The target is a cyclophilin-like domain-containing protein from Bacillota.

Target sequence: MPQINIQIHDHDLLVEMIDNSSSKALIKRLKQSDIVLEMKEFANMEKFGVLDKKYPQNDEWVTTLCRDVILSEGYLLVIYYAPNTWNFTKIGKVINVSDGEFKRILGKGNVHARIHLVKE

Starting binder sequence: MDEKVKKLGEELLEVAKEMQKVEVGSEEYKELIQEVDAIYKRLDALESEDPLLQLLMNIALSLMDVAPDVKPDEVLQAQHVVKRAINVINKKLN

The predicted pose of the binder on its target:
Amino acid sequence: MPQINIQIHDHDLLVEMIDNSSSKALIKRLKQSDIVLEMKEFANMEKFGVLDKKYPQNDEWVTTLCRDVILSEGYLLVIYYAPNTWNFTKIGKVINVSDGEFKRILGKGNVHARIHLVKE
Amino acid sequence: MDEKVKKLGEELLEVAKEMQKVEVGSEEYKELIQEVDAIYKRLDALESEDPLLQLLMNIALSLMDVAPDVKPDEVLQAQHVVKRAINVINKKLN
């Protein structure tokens, strides 16, 4: 599976992708162009952005962990930094930073994110 | 669980459920945001060490921050916040 990068500010968050139809559809979309999201804060638990379309879902009852990358309801890209249990599609995990570094990079409030395929 | 915090959590849950039933940005929706603000102020006035207090305050702030003025993605953002608020509060109270 190709990896994706979520760039927030001047930081690159490398995502190891889960091999499923949801992740494959997102990767196919990213082959066309980058995705730019205004990601909104919810309750100091997650940041979420509205995607361009509804993607295939592979929902399971999961409890999120810090650095989980989630597709919610097919149209929301969500990055988690607190636990929540719900019917979510896991699409990946941020692998190149610790939980502390991850939370520091995300900061408080809303963020601008650029998502692109990692070459090689 | 602090009973005063639990009661306000139940009130916030009910307001969020009502927000889910009305059109985002409608007059009814805006009135419900005012109810969220009132609950937030009551939460902020409590002296409690229950960690549920800060969580409910954070949720209330998020509910008030998504008062959209027209764009389609702002409506989806508001709908997501309302749905997530219901999900999180319900789990903490039950």

All structures and changes in binding described here are computed predictions, not measurements.

Problem: Val81, in the binder's fourth helix, rests against the target's Phe42 and Phe48. What does the swap Val81Ser do?

Solution: The variant is predicted to bind more tightly and becomes the running best. Ser81 keeps only the Phe42 contact, while binder Asp65 gains a hydrogen bond to target Asn110. A smaller side chain may let the helix settle more comfortably over the aromatic rings.

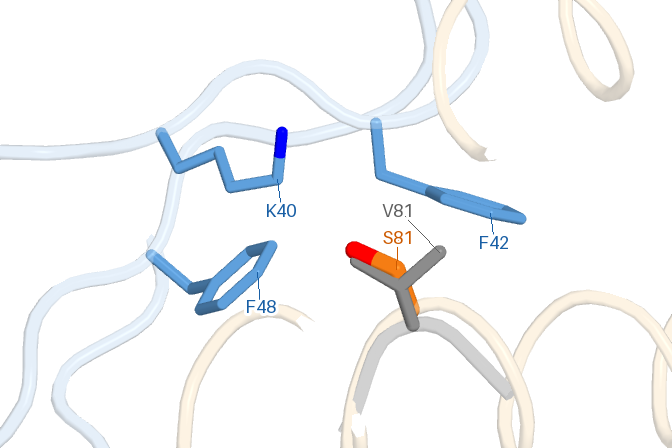
Val81Ser, with the old side chain in gray, the new one in orange, and target Lys40, Phe42 and Phe48 in blue. Only one of the repeated predictions is pictured each time, with dashes for its possible hydrogen bonds; the text counts only contacts that most of the models share.

Problem: Binder Leu76, in the same helix, touches target Val50. How does Leu76Trp fare?

Solution: It underperforms badly in silico, so leucine stays. The tryptophan reaches target Tyr75 as well as Val50, and these contacts alone do not explain the loss. Its large, rigid ring may be awkward to accommodate.

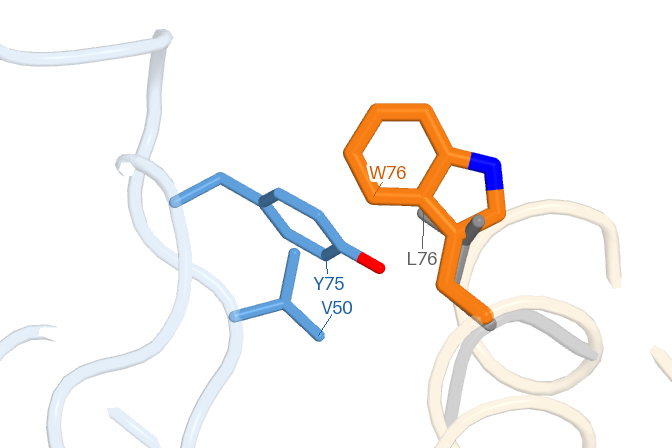
Leu76Trp beside target Val50 and Tyr75.

Problem: One turn along, binder His80 lies against the target's Phe48 and Leu76. What follows from His80Asn?

Solution: By the model, binding is more likely, and the swap is carried forward. Asn80 keeps both contacts and adds a hydrogen bond to target Tyr75. Nearby, binder Arg84 trades target Phe88 for packing against Glu46 and Phe48 and a hydrogen bond to Ser72. These gains may outweigh the contacts that binder Asp65 and Ser81 give up.

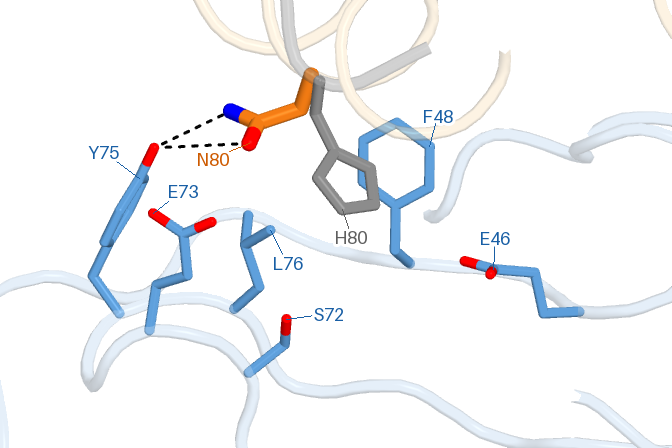
His80Asn among target Phe48, Tyr75 and Leu76.

Problem: Ser62, in the binder's third helix, touches target Phe42 and hydrogen-bonds to the backbone of target Ala43. What is the effect of Ser62His?

Solution: The variant is far less likely to bind, by the model, and is dropped. No reliable bound arrangement emerges, so there are no new contacts to read. Serine probably sits so close to the target's backbone that a ring cannot fit in its place.

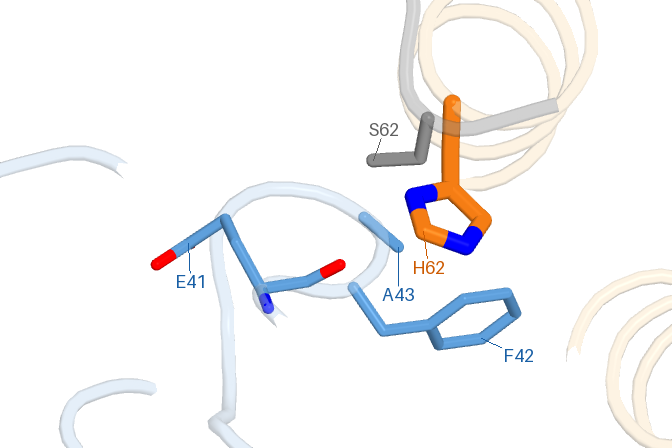
Ser62His next to target Glu41, Phe42 and Ala43.

Problem: Binder Asn80 contacts the target's Phe48 and Leu76 and hydrogen-bonds to its Tyr75. How does Asn80Trp compare?

Solution: Predicted binding is weaker, and the running best stands. Trp80 hydrogen-bonds to target Glu46 and spreads across target Phe48, Ser72, Glu73, Leu76 and Phe88, but loses the Tyr75 bond. Covering polar groups with so large a ring may cost more than the extra packing returns.

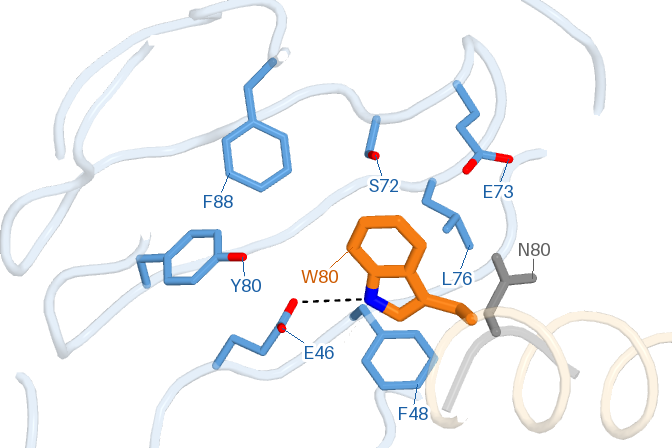
Asn80Trp with target Glu46, Phe48, Ser72, Glu73, Leu76 and Phe88.

Problem: Ile59 in the binder's third helix leans on target Phe42, and Asn87 in its fourth helix leans on target Trp86. What happens with Ile59Thr and Asn87Leu together?

Solution: The pair strongly underperforms in silico, and neither swap is kept. The binder can no longer be placed on the target with confidence. Threonine may cover Phe42 poorly, or leucine may be unsuited to a partly polar site, but the two effects cannot be separated.

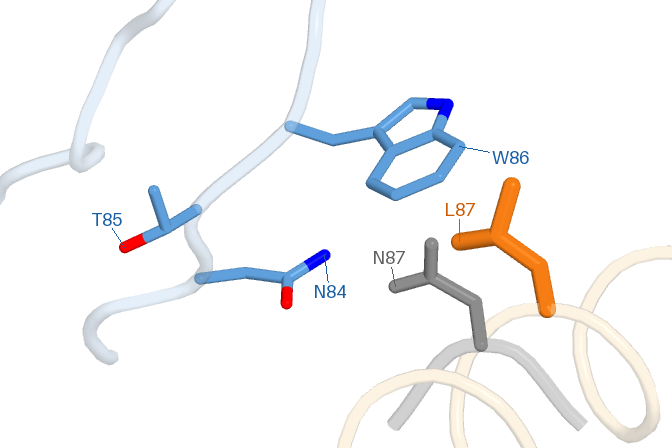
Asn87Leu near target Asn84, Thr85 and Trp86.

Problem: Asp65, in a binder loop, holds target Lys40 through both a backbone hydrogen bond and a salt bridge. What does Asp65Ser change?

Solution: This variant is predicted to bind more weakly, so aspartate remains. Serine preserves the backbone bond and replaces the salt bridge with an ordinary hydrogen bond. A neutral hydroxyl is probably a poorer partner for lysine, and new contacts from binder Ser62, Ser81 and Arg84 apparently do not compensate.

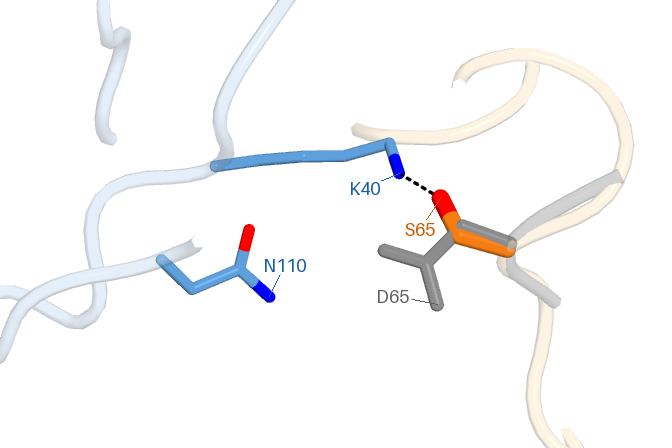
Asp65Ser with target Lys40 and Asn110.

Problem: Arg84, in the binder's fourth helix, lies along target Phe42, Glu46 and Phe48, forming a salt bridge with Glu46 and a hydrogen bond to target Ser72. Where does Arg84Ala lead?

Solution: Modelled binding is much weaker, and the swap is set aside. Ala84 touches only Phe42. Both the polar links and much of the packing disappear, so this variant alone cannot say which matters. A methyl group may simply leave too much space unfilled.

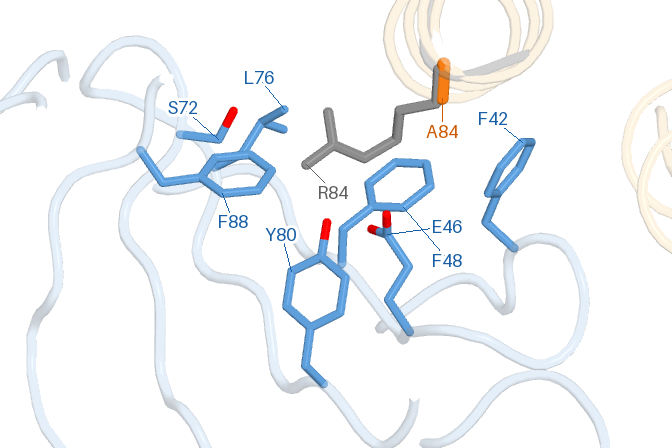
Arg84Ala facing target Phe42, Glu46, Phe48 and Ser72.

Problem: Near the end of that helix, binder Lys91 hydrogen-bonds to target Asn84 and to the backbone of target Thr85. How does Lys91Gln perform?

Solution: It underperforms by a wide margin in silico, and lysine is retained. Gln91 makes neither bond and rests on target Trp86 instead. Lysine's length and charged tip are probably what allow it to reach those acceptors.

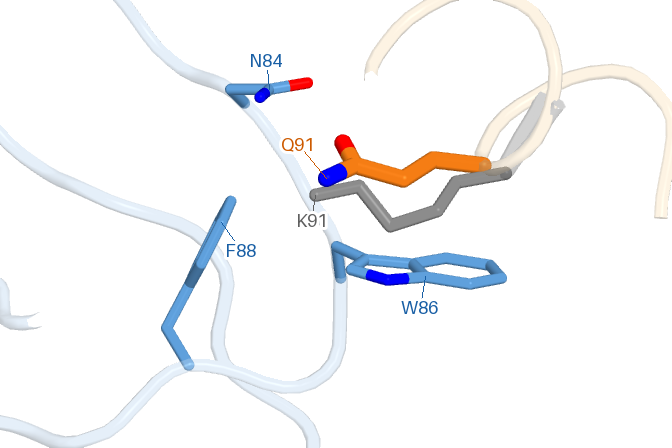
Lys91Gln near target Asn84, Trp86 and Phe88, with the old binder overlaid on the new pose.

Problem: Back in the loop, binder Asp65 has its salt bridge and backbone bond to target Lys40. What about Asp65Gln?

Solution: The model rates binding as far less likely and finds no trustworthy complex, so the running best is unchanged. Glutamine removes the charge, as serine does, but is also longer than aspartate. The loop may need a compact residue as well as an acidic one.

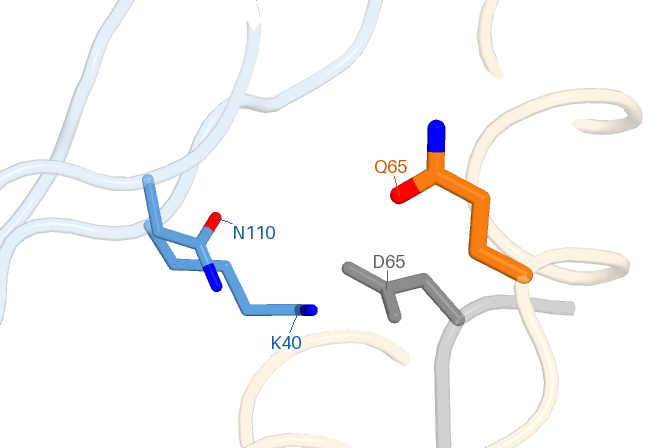
Asp65Gln beside target Lys40 and Asn110.

Problem: Gln77, in the binder's fourth helix, stretches over target Lys40 and Phe48 and hydrogen-bonds to the backbone of target Glu38. What comes of Gln77Asp?

Solution: The variant is predicted to bind much more weakly and is discarded. Asp77 touches only Lys40, without forming a salt bridge. It seems too short to cover Phe48, and its charge may sit poorly near that ring and Glu38. A nearby lysine does not guarantee that an acid will help.

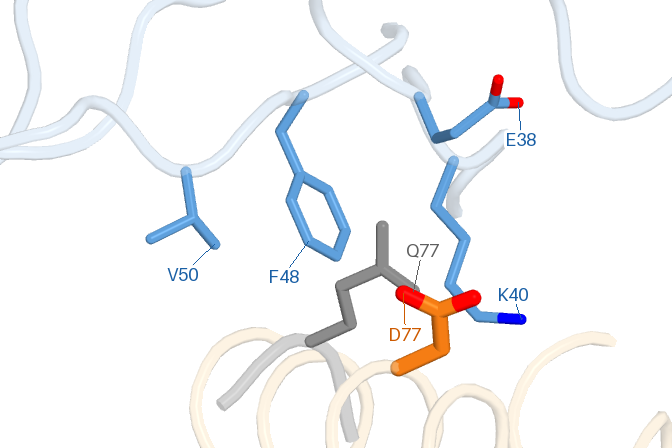
Gln77Asp among target Glu38, Lys40, Phe48 and Val50.

Problem: Binder Asn80 still meets target Phe48 and Leu76, with a hydrogen bond to target Tyr75. What does Asn80Tyr do?

Solution: Predicted binding is about the same, and asparagine stays. The tyrosine keeps the packing and bonds to target Ser72 instead of Tyr75. Binder Ser62, Asp65 and Asp73 gain contacts, while binder Lys83 and Arg84 lose some, including the arginine's own bond to Ser72. The gains and losses appear to cancel.

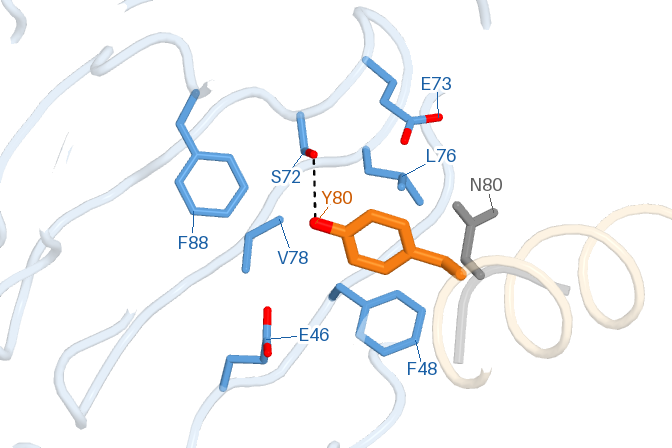
Asn80Tyr with target Phe48, Ser72 and Leu76.

Problem: In the running best, binder Ser81 only grazes the target's Lys40, Phe42 and Phe48. How does Ser81Tyr fare?

Solution: It underperforms heavily in silico and is not kept. Tyr81 presses against those same residues, but binder Asp65 loses both its salt bridge and its backbone bond to Lys40. The ring probably crowds a narrow space, which fits the earlier preference for serine over valine.

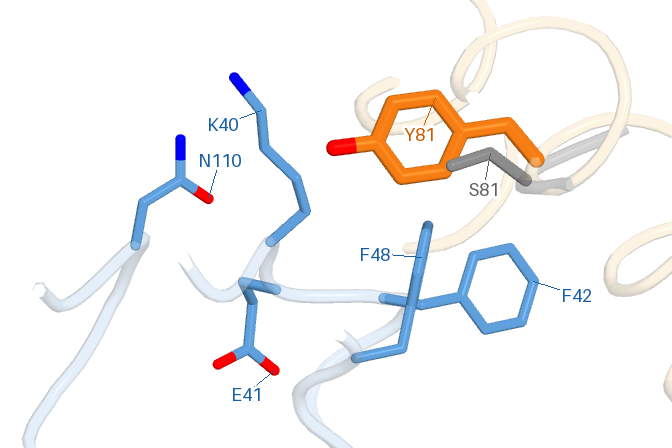
Ser81Tyr beside target Lys40, Phe42 and Phe48.

Problem: Binder Asp65 pairs with target Lys40 by charge and through a backbone bond. What is the result of Asp65Tyr?

Solution: Binding becomes far less likely, by the model, and aspartate again stays. The predicted complex is too uncertain to interpret. Taken with serine and glutamine, tyrosine suggests that losing the charge is costly here and that added bulk makes matters worse.

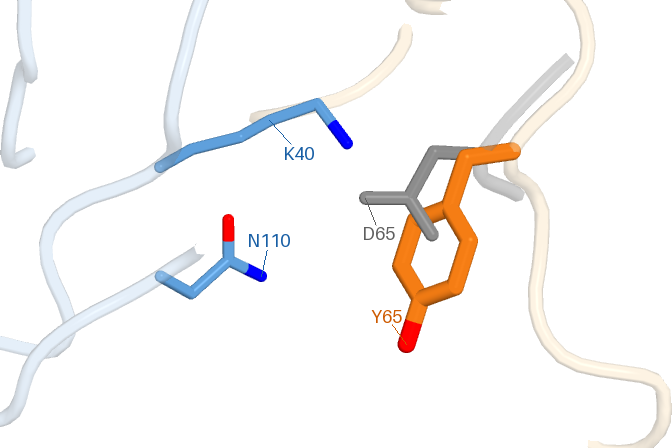
Asp65Tyr near target Lys40 and Asn110.

Problem: Val88, in the binder's fourth helix, makes only light contact with target Phe42, Met45 and Asn84. What happens with Val88Arg?

Solution: Much weaker binding is predicted, so valine remains. The arginine forms a salt bridge with target Glu46 and hydrogen bonds to target Tyr80 and Asn84. These favorable-looking contacts do not account for the result. One possibility is that confining a long, charged side chain away from water costs more than they repay.

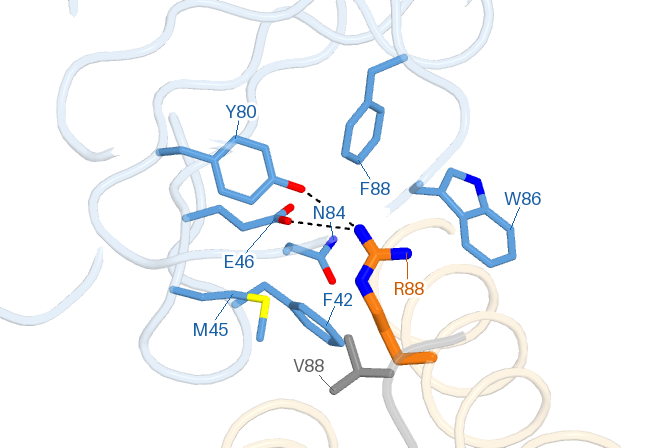
Val88Arg among target Phe42, Met45, Glu46, Tyr80 and Asn84.

Problem: Binder Arg84 contacts the target's Phe42 and Phe48, pairs with its Glu46 and hydrogen-bonds to its Ser72. How does Arg84Met compare?

Solution: This variant outperforms the running best in silico and takes its place. Met84 nestles against target Phe42 and Trp86. Binder Asp65, Asp73 and Gln77 gain contacts with target Asn110, Val50 and the Phe48 backbone, respectively, although binder Asn80 loses its bond to target Tyr75. Set beside alanine, methionine suggests that this site needs a long side chain against the aromatic rings more than it needs a salt bridge.

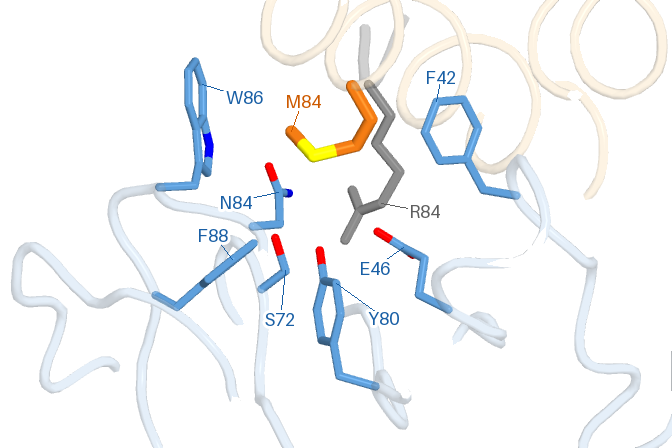
Arg84Met with target Phe42, Glu46, Ser72 and Trp86.

Problem: Asn58 in the binder's third helix touches target Ala43, while Lys83 in its fourth helix forms a salt bridge with target Glu73 and lies against target Trp86. What do Asn58Ile and Lys83Arg do together?

Solution: The variant is predicted to bind more weakly, and both swaps are left behind. Ile58 adds a contact with target Asn44, and Arg83 keeps the lysine's interactions while also packing against Glu73. Nothing in these contacts explains the decline, and neither swap can be singled out.

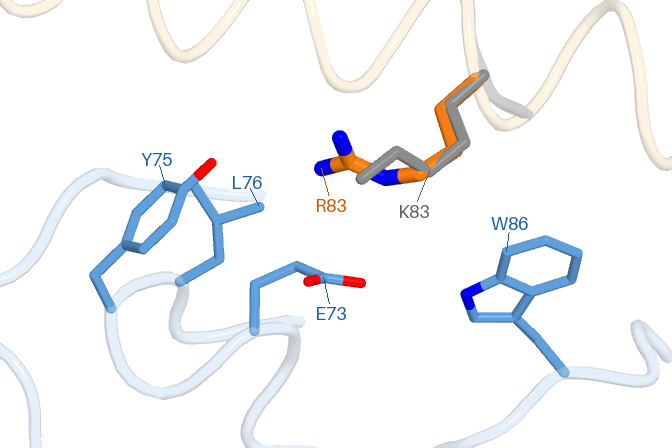
Lys83Arg next to target Glu73 and Trp86.

Problem: Binder Gln77 now lies across target Lys40, Phe48 and Val50 and hydrogen-bonds to the target backbone at Glu38 and Phe48. Binder Asn80 touches target Phe48 and Leu76. What is the effect of combining Gln77Met with Asn80His?

Solution: Tighter binding is predicted, and both swaps are kept. Met77 preserves the packing without the backbone bonds, and His80 adds packing and a hydrogen bond with target Glu46. Target Lys40 now makes its salt bridge with binder Glu74 instead of Asp65. Methionine may suit the nonpolar patch, and histidine may be more useful once binder Arg84 no longer claims Glu46, but neither swap is tested alone in this setting.

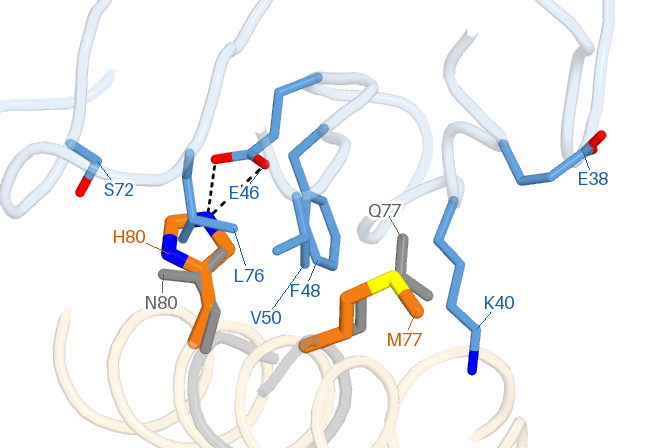
Gln77Met and Asn80His with target Lys40, Glu46, Phe48, Val50 and Leu76.

This last variant is the best overall: MDEKVKKLGEELLEVAKEMQKVEVGSEEYKELIQEVDAIYKRLDALESEDPLLQLLMNIALSLMDVAPDVKPDEVLMAQHSVKMAINVINKKLN

It differs from the start by Gln77Met, Val81Ser and Arg84Met, with position 80 back at histidine. It is predicted to bind far more tightly than the starting binder, and its interface is modelled with confidence.

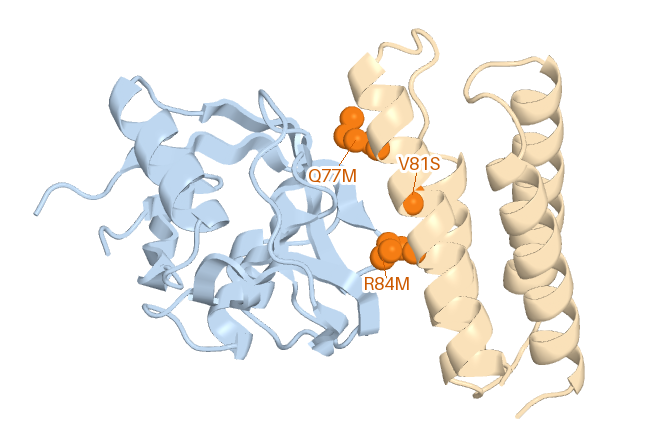
The final complex, with the target in pale blue, the binder in pale orange and the side chains that differ from the start as orange spheres.

For this target, the predictions favor a binder whose fourth helix covers the target's Phe42, Phe48, Val50 and Trp86. That means long, flexible, nonpolar side chains at binder positions 77 and 84, moderate ones at Leu76 and Val88, and a small residue at 81. From the third helix, binder Ile59 and a compact Ser62 help enclose target Phe42.

Around that core, they favor a short acid at binder position 65 near target Lys40, and lysine at 91. Binder position 80 seems to depend on its neighbors: asparagine or tyrosine serves alongside Arg84, whereas the best design pairs histidine with the two methionines.

The predictions argue against bulky rings at binder positions 62, 65, 76 and 81, against aspartate at 77 or alanine at 84, and against arginine at 88. A side chain that fits the available space tends to fare better in the model than one that merely adds contacts.